Reshaping a nanobody against an Aeromonas tetratricopeptide repeat protein

Our target is a tetratricopeptide repeat protein from Aeromonas: MTYGEYTGDDAAHDMIEKEKFMKQKYQEAVSYEFGIGVDADFLKAIEIYEIAALRGHPQSNLKLGILYFHGHGVTQNINKAIKYFWKAGERGCALSYFTLGWIYDEGVLIPKDDDKAEYCYKKSAEKGNGNAQYNLSQLCLKISEKKAKKSYEKNQ

Our starting nanobody, numbered sequentially along its chain, is: QVQLVESGGGLVQAGGSLRLSCVVSGSSLYFNDIGWYRQAPGKQRELVAAINYRGSTNYVDSVKGRFTISKDNAKKTVYLQMNSLKPEDTADYFCNLRDVLDPLIDVWGQGTQVTVSS

The predicted pose of the binder on its target:
Amino acid sequence: MTYGEYTGDDAAHDMIEKEKFMKQKYQEAVSYEFGIGVDADFLKAIEIYEIAALRGHPQSNLKLGILYFHGHGVTQNINKAIKYFWKAGERGCALSYFTLGWIYDEGVLIPKDDDKAEYCYKKSAEKGNGNAQYNLSQLCLKISEKKAKKSYEKNQ
Amino acid sequence: QVQLVESGGGLVQAGGSLRLSCVVSGSSLYFNDIGWYRQAPGKQRELVAAINYRGSTNYVDSVKGRFTISKDNAKKTVYLQMNSLKPEDTADYFCNLRDVLDPLIDVWGQGTQVTVSS
């Protein structure tokens, strides 16, 4: 750190240090989640994941979503899981959008929502997720079949 | 701590049936790939049956038509129904759970022994 003017090199260094901090917290949280070199402690893992997630770390938001989705060491909470998955998706996590798409498509612990499922699958597929592209295609076929059935029933 | 506990193994006569259970604790069964594997003495562990997160099943050729994998999301239990058992089915049977969301979650049970006498 130099006295005087804060420069572009200082900003780049600060960004690198912020990324290092988030990565270190992420790895520390993984260690507590799985008991790597420490006794496993899911509550502590969550606390540490939240430090990085609050700062925008996508993988930490994804992990928190997973923990609440399954109830790993915490009470299952689909609404929290969805919030964390959205945060991770907005930060570029294709897997989180794929997961959201599947949750809305299947109606896992919430009512089905074809519009949100389609949106999330599209966002994930745009980032190269092949499973999302496959599920999007299947969802679009289901939607087309529903429209065709409604047209038939209306004409009866 | 996701844990898998198998049960239902034992000694059975050739032609008989057994139903194996794998009870999962510490996780839901949603969005998981789950499989039954077996290992005979002196042999490598081999896949027997799998059910993926979409519900599609796959079987090794030697058990097709005799074994059925299924799951119950509410009971967090995966089953292997084994019919028309043969002595070559004798092995330790293990269940495996892989999280589609997190590849670090790849968990095995301790196994249950199946012995088929001729």
């Amino acid at each position: 750190m130099t006295y005087g003017e804060y420069t572009g090199d200082d900003a780049a260094h600060d960004m690198i240090e912020k990324e290092k901090f988030m990565k270190q917290k992420y790895q520390e949280a993984v260690s507590y989640e799985f008991g790597i070199g420490v006794d496993a402690d899911f509550l502590k893992a969550i606390e540490i994941y939240e430090i990085a997630a609050l700062r925008g770390h996508p993988q930490s938001n994804l992990k928190l979503g997973i923990l609440y989705f399954h109830g790993h060491g915490v009470t299952q909470n689909i609404n929290k899981a969805i919030k964390y998955f959205w945060k991770a998706g907005e930060r570029g996590c294709a897997l989180s959008y794929f997961t959201l798409g599947w949750i809305y498509d299947e109606g896992v612990l919430i009512p089905k929502d074809d519009d949100k499922a389609e949106y999330c699958y599209k966002k994930s597929a745009e980032k190269g997720n092949g499973n999302a592209q496959y599920n999007l295609s299947q969802l679009c076929l289901k939607i087309s079949e529903k429209k065709a059935k409604k047209s038939y029933e209306k004409n009866q | 701590q996701v844990q898998l506990v198998e049960s239902g193994g034992g000694l059975v006569q050739a032609g008989g049936s057994l139903r194996l259970s794998c009870v999962v604790s510490g996780s839901s069964l949603y969005f998981n790939d789950i499989g039954w594997y077996r290992q005979a003495p002196g042999k490598q562990r081999e896949l027997v049956a799998a059910i993926n997160y979409r519900g599609s099943t796959n079987y090794v050729d030697s058990v097709k038509g005799r074994f059925t994998i299924s799951k119950d999301n509410a009971k967090k239990t995966v089953y292997l129904q084994m019919n028309s058992l043969k002595p070559e089915d004798t092995a330790d049977y293990f269940c495996n759970l892989r999280d589609v969301l997190d590849p670090l979650i790849d968990v095995w049970g301790q196994g249950t022994q199946v012995t088929v006498s001729s």

Every structure and binding effect here is a computed prediction, and nothing has been measured.

The first candidate makes two swaps in the nanobody, F31L in CDR1 and V100Y in CDR3, and predicted affinity rises sharply. The smaller L31 keeps the target's F69 and W102 but gives up F98 and T99, and the binder's Y53 loses touch with W102. Where V100 only grazed the target's L95, Y100 rests against its F98 and hydrogen-bonds to its N131. That longer reach may explain the gain, though we cannot credit either swap alone. This candidate becomes the reference, the best design so far, on which we build.

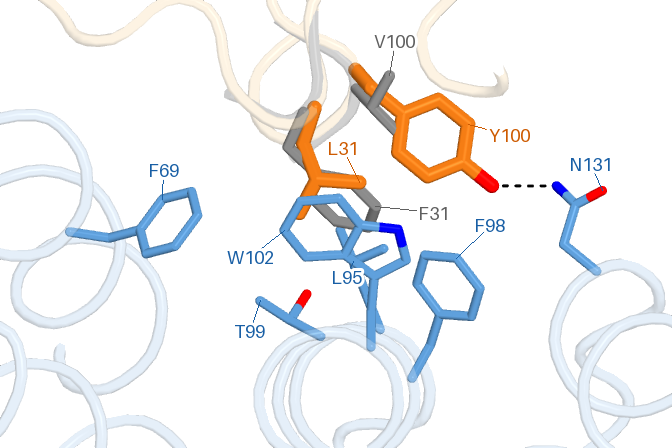
F31L and V100Y near target residues F69, L95, F98, T99, W102 and N131, with old side chains gray, new ones orange and the target's blue. Each close-up shows one of several predicted models, with close polar atoms joined by dashes; only those that persist from model to model count as bonds in the text.

Next comes N32A in CDR1, and predicted affinity holds about level. The asparagine only brushed the target's H70, and alanine finds no lasting partner, so there seems little to lose. The binder's L31 and Y100 pick up the target's F98 and L95, respectively, to no clear benefit. We keep the reference.

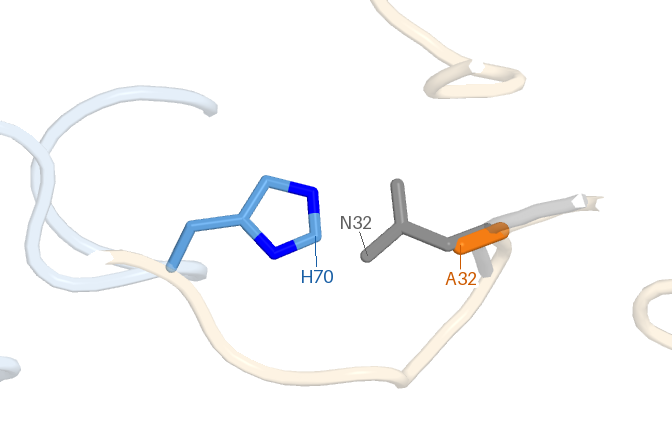
N32A beside the target's H70.

Now take S28T with Y30H, both in CDR1. Predicted affinity falls steeply. T28 still hydrogen-bonds to the target's H70, but the backbone-to-backbone bond that serine made with it is gone. Y30 lay against the target's F69, W102 and V108, whereas the smaller, more polar histidine reaches only W102. Either loss could be responsible, and neither swap is kept.

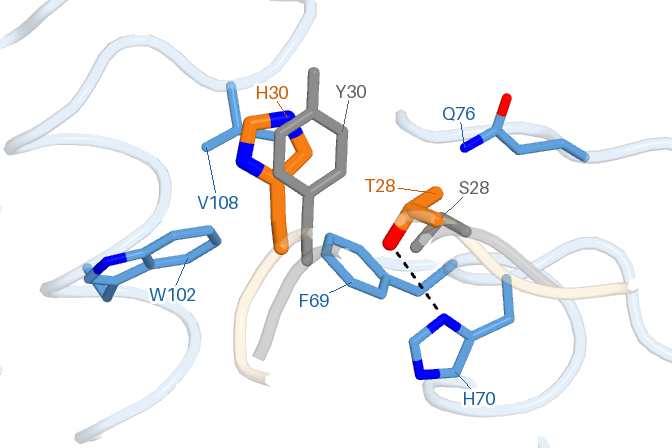
S28T and Y30H among target residues F69, H70, Q76, W102 and V108.

With L104E in CDR3, predicted affinity is essentially unchanged. Glutamate leans on the target's F34 just as leucine did, perhaps using its methylene groups while the charge stays in water. The binder's Y53 and D99 gain packing against the target's W102 and H70, respectively, but the reference stands.

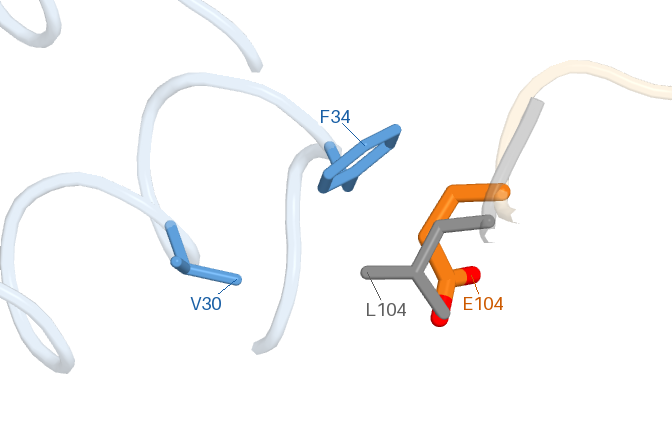
L104E with the target's V30 and F34.

The next candidate pairs S28E with R54L in CDR2, and predicted affinity falls a long way. No reliable placement emerges for this nanobody, so we can only ask what is at risk. In the reference, S28 hydrogen-bonds to the target's H70, while R54 bonds to its N131 and N135 and lies along Y134. Leucine's side chain cannot form those bonds, and glutamate brings extra length and charge to position 28. Either might hurt, and both are dropped.

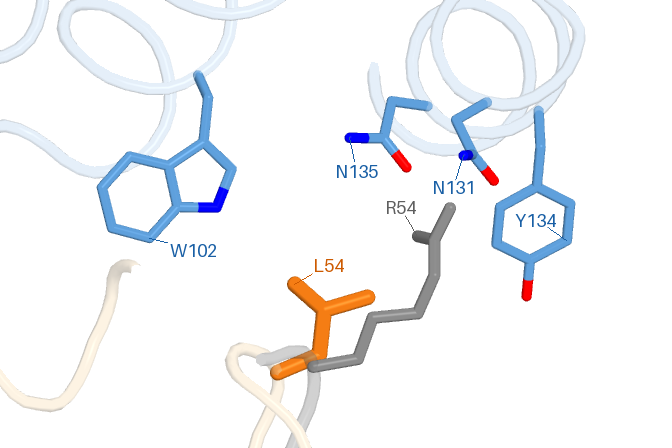
R54L, laid onto the earlier design's pose, near target residues W102, N131, Y134 and N135.

Combining Y30Q and L31M brings a large fall in predicted affinity. The reference presses both positions against the target's aromatic F69 and W102. Flexible, polar glutamine is plausibly a poor substitute for a ring there, but the modelled complex is too uncertain to show new contacts, and methionine may share the blame. We stay with the reference.

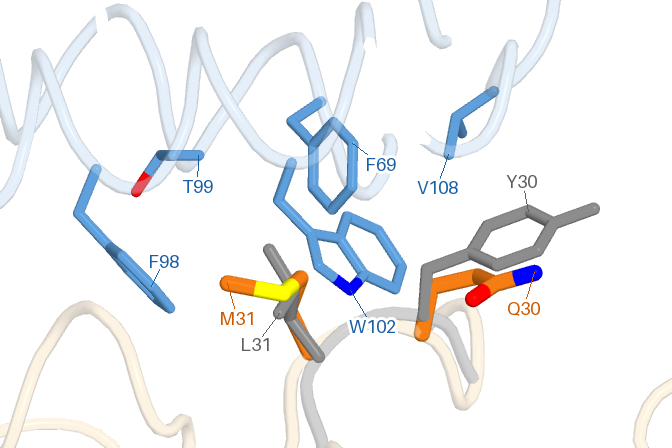
Y30Q and L31M with target residues F69, F98, T99, W102 and V108.

What about S28N together with L101Y in CDR3? Predicted affinity falls heavily, again without a dependable binding geometry. The reference's L101 nestles among I66, F69, L95 and T99 on the target's helices, a largely nonpolar site where tyrosine may be too bulky. This candidate cannot separate that from any effect of asparagine near the target's H70, and the pair is discarded.

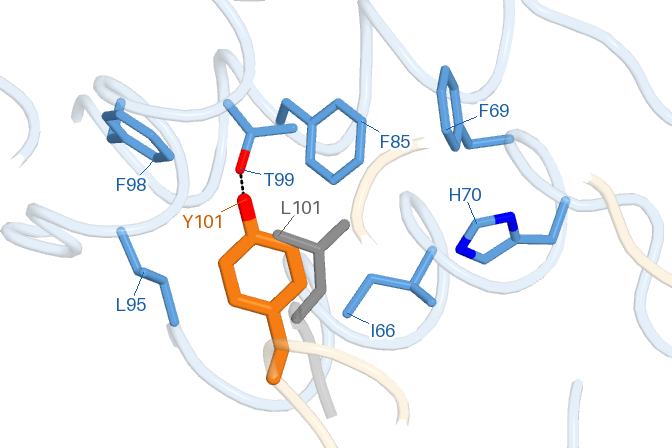
L101Y amid target residues I66, F69, H70, F85, L95, F98 and T99.

Here is a single swap, S28R, and predicted affinity falls far below the reference, which we retain. So a change at position 28 can do serious damage unaided. The new contacts cannot be trusted, but serine sits close enough to the target's H70 for their backbones to bond, and a long, charged arginine may not fit that arrangement.

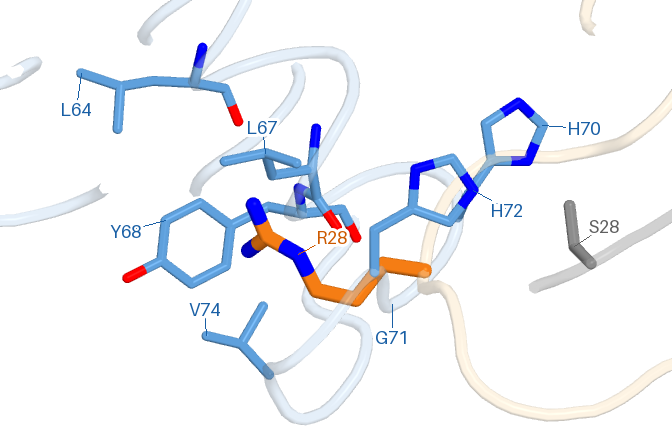
S28R, laid onto the earlier design's pose, near target residues including L67, Y68, H70, G71 and H72.

We return to position 32 with N32M, and predicted affinity rises. Asparagine hardly reached the target's H70, while methionine packs against it. Since alanine made no real difference, the benefit probably comes from adding a long, pliable, nonpolar side chain more than from removing the amide. M32 joins the reference.

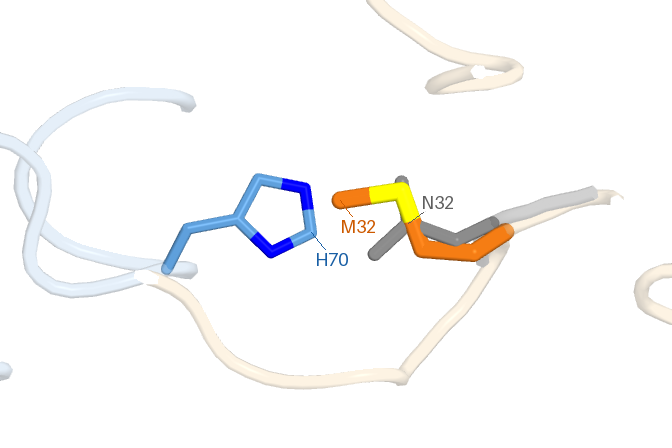
N32M beside the target's H70.

For G26S in CDR1 plus L101V, the result is a steep fall in predicted affinity. G26 skimmed the target's H70, G71 and H72, and serine now hydrogen-bonds to H72. Valine, however, touches only the target's I66, surrendering leucine's contacts with F69, L95 and T99. Nearby, the binder's S27 trades its bond to the target's H72 for one to the H70 backbone, and S28 loses its bonds to H70. Added packing by the binder's D102 and L104 does not compensate. An underfilled site or a displaced CDR1 could explain this, and both swaps are left behind.

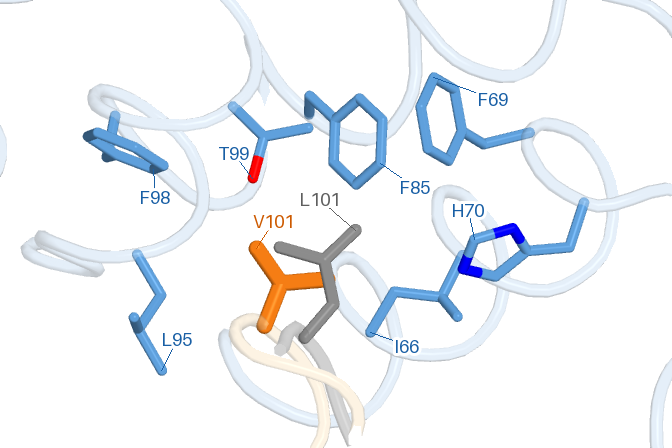
L101V amid target residues I66, F69, H70, F85, L95, F98 and T99.

Then we have L31S with D99Q in CDR3, and predicted affinity falls drastically. In the current reference, L31 covers the target's F69, F98 and W102, while D99 both touches and hydrogen-bonds to its H70. Serine offers those rings little nonpolar surface, and glutamine alters both reach and charge. With no settled pose for the candidate, these remain guesses. The reference is unchanged.

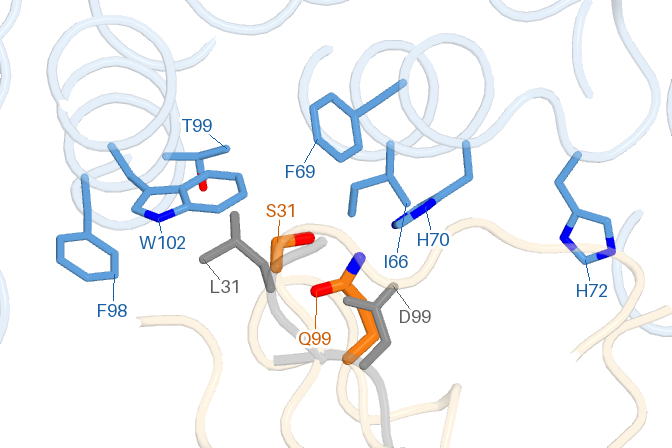
L31S and D99Q with target residues including F69, H70, F98 and W102.

Put S28G and R54H together, and predicted affinity falls sharply. Glycine loses serine's hydrogen bonds to the target's H70 and scarcely meets it, possibly because the loop becomes looser. H54 preserves arginine's contact with the target's Y134 and its bond to N135, but misses N131. We cannot apportion the cost, and we carry neither forward.

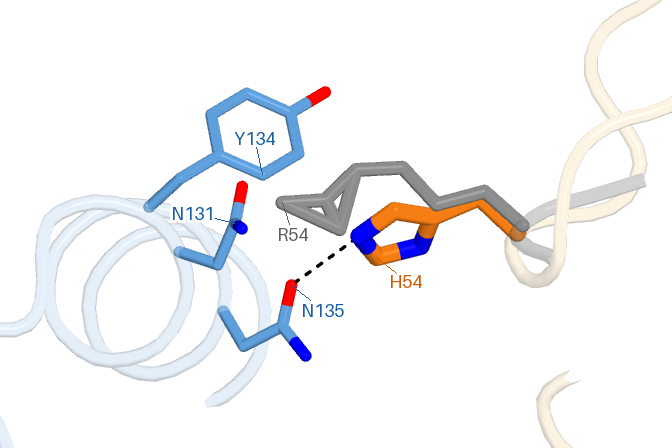
R54H with the target's N131, Y134 and N135.

D102E, in CDR3, leaves predicted affinity about where it was. Either acid forms a salt bridge with the target's K63, and either sits near the like charge of its E33. Glutamate gains contact with the target's F34 as the binder's I105 loses it, which looks like an even trade. D102 stays in the reference.

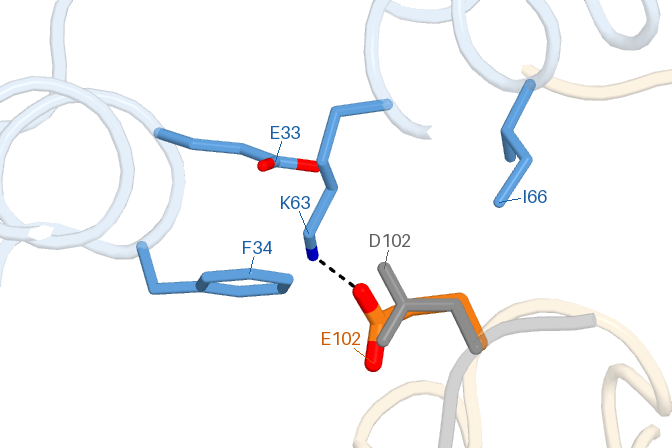
D102E among target residues E33, F34, K63 and I66.

Now S28N appears with Y100I, and predicted affinity rises. N28 preserves serine's hydrogen bonding to the target's H70, including the backbone link, and it also packs against H70 and bonds to the backbone of F69. I100 stays on the target's F98 but relinquishes L95 and the bond to N131. Meanwhile, the binder's Y53 gains the target's W102 and N131, and its Y30 extends to the target's L109. Asparagine's richer contacts are a tempting explanation, though neither swap is tested alone. Both enter the reference, and L101Y now looks the likelier culprit in the earlier pairing with S28N.

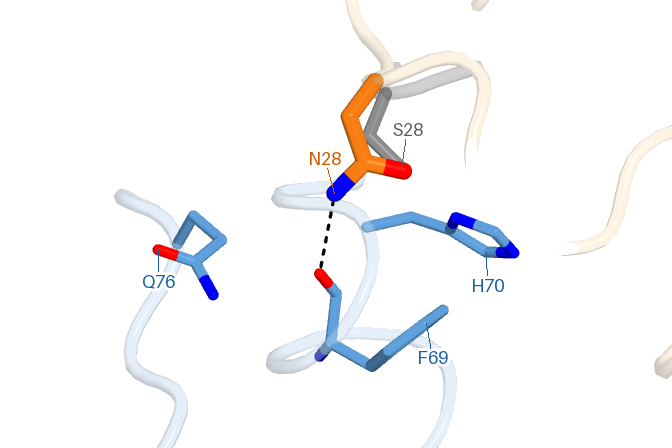
S28N with the target's F69, H70 and Q76.

With Y30A, predicted affinity falls. Alanine still touches the target's F69 and W102 but cannot reach V108 and L109 in the neighboring loop. This swap isolates position 30, and it suggests that tyrosine earns its place by spanning the whole patch. Y30 is retained.

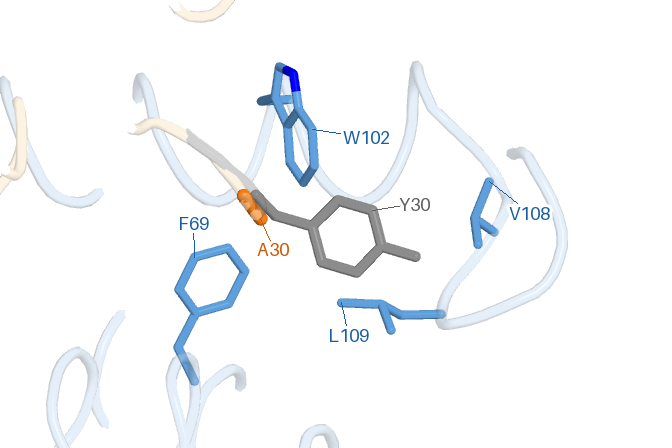
Y30A with target residues F69, W102, V108 and L109.

The best design overall carries S28N, F31L, N32M and V100I relative to the start, and its predicted affinity is far higher, with a confidently modelled interface. Its sequence is: QVQLVESGGGLVQAGGSLRLSCVVSGSNLYLMDIGWYRQAPGKQRELVAAINYRGSTNYVDSVKGRFTISKDNAKKTVYLQMNSLKPEDTADYFCNLRDILDPLIDVWGQGTQVTVSS

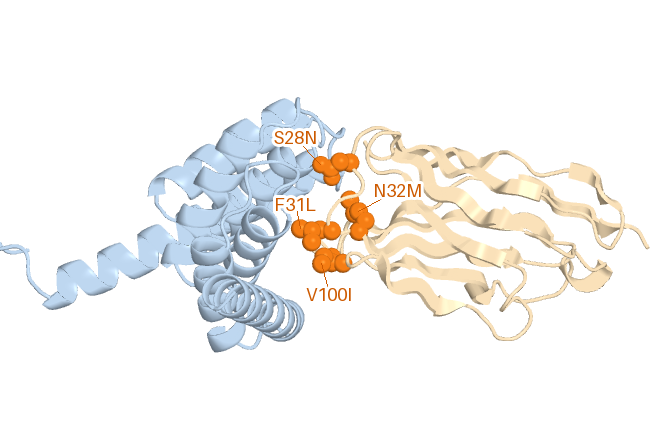
The whole final complex, with the target pale blue, the binder pale orange and side chains that differ from the start as orange spheres.

So what does this target want from a binder? Around its H70, the predictions favor hydrogen bonds backed by packing: asparagine or serine at binder position 28, preserving the backbone link, with methionine at 32 and D99 alongside. Avoid arginine at 28, and be wary of glutamate, threonine and glycine, each seen only in a losing pair.

Across the target's nonpolar surface, centered on F69, F98 and W102, the predictions favor tyrosine at binder position 30 and leucine at 101, accompanied by leucine at 31 and isoleucine at 100. Trimming Y30 costs predicted affinity. Paired swaps also caution against more polar residues at 30 or 31, and against enlarging or shrinking L101.

Elsewhere, the predictions favor keeping the binder's R54 near the target's N131 and Y134, although it is never changed alone. There is more freedom at binder position 102, where either acid pairs with the target's K63, and at 104, where leucine and glutamate serve about equally well against its F34.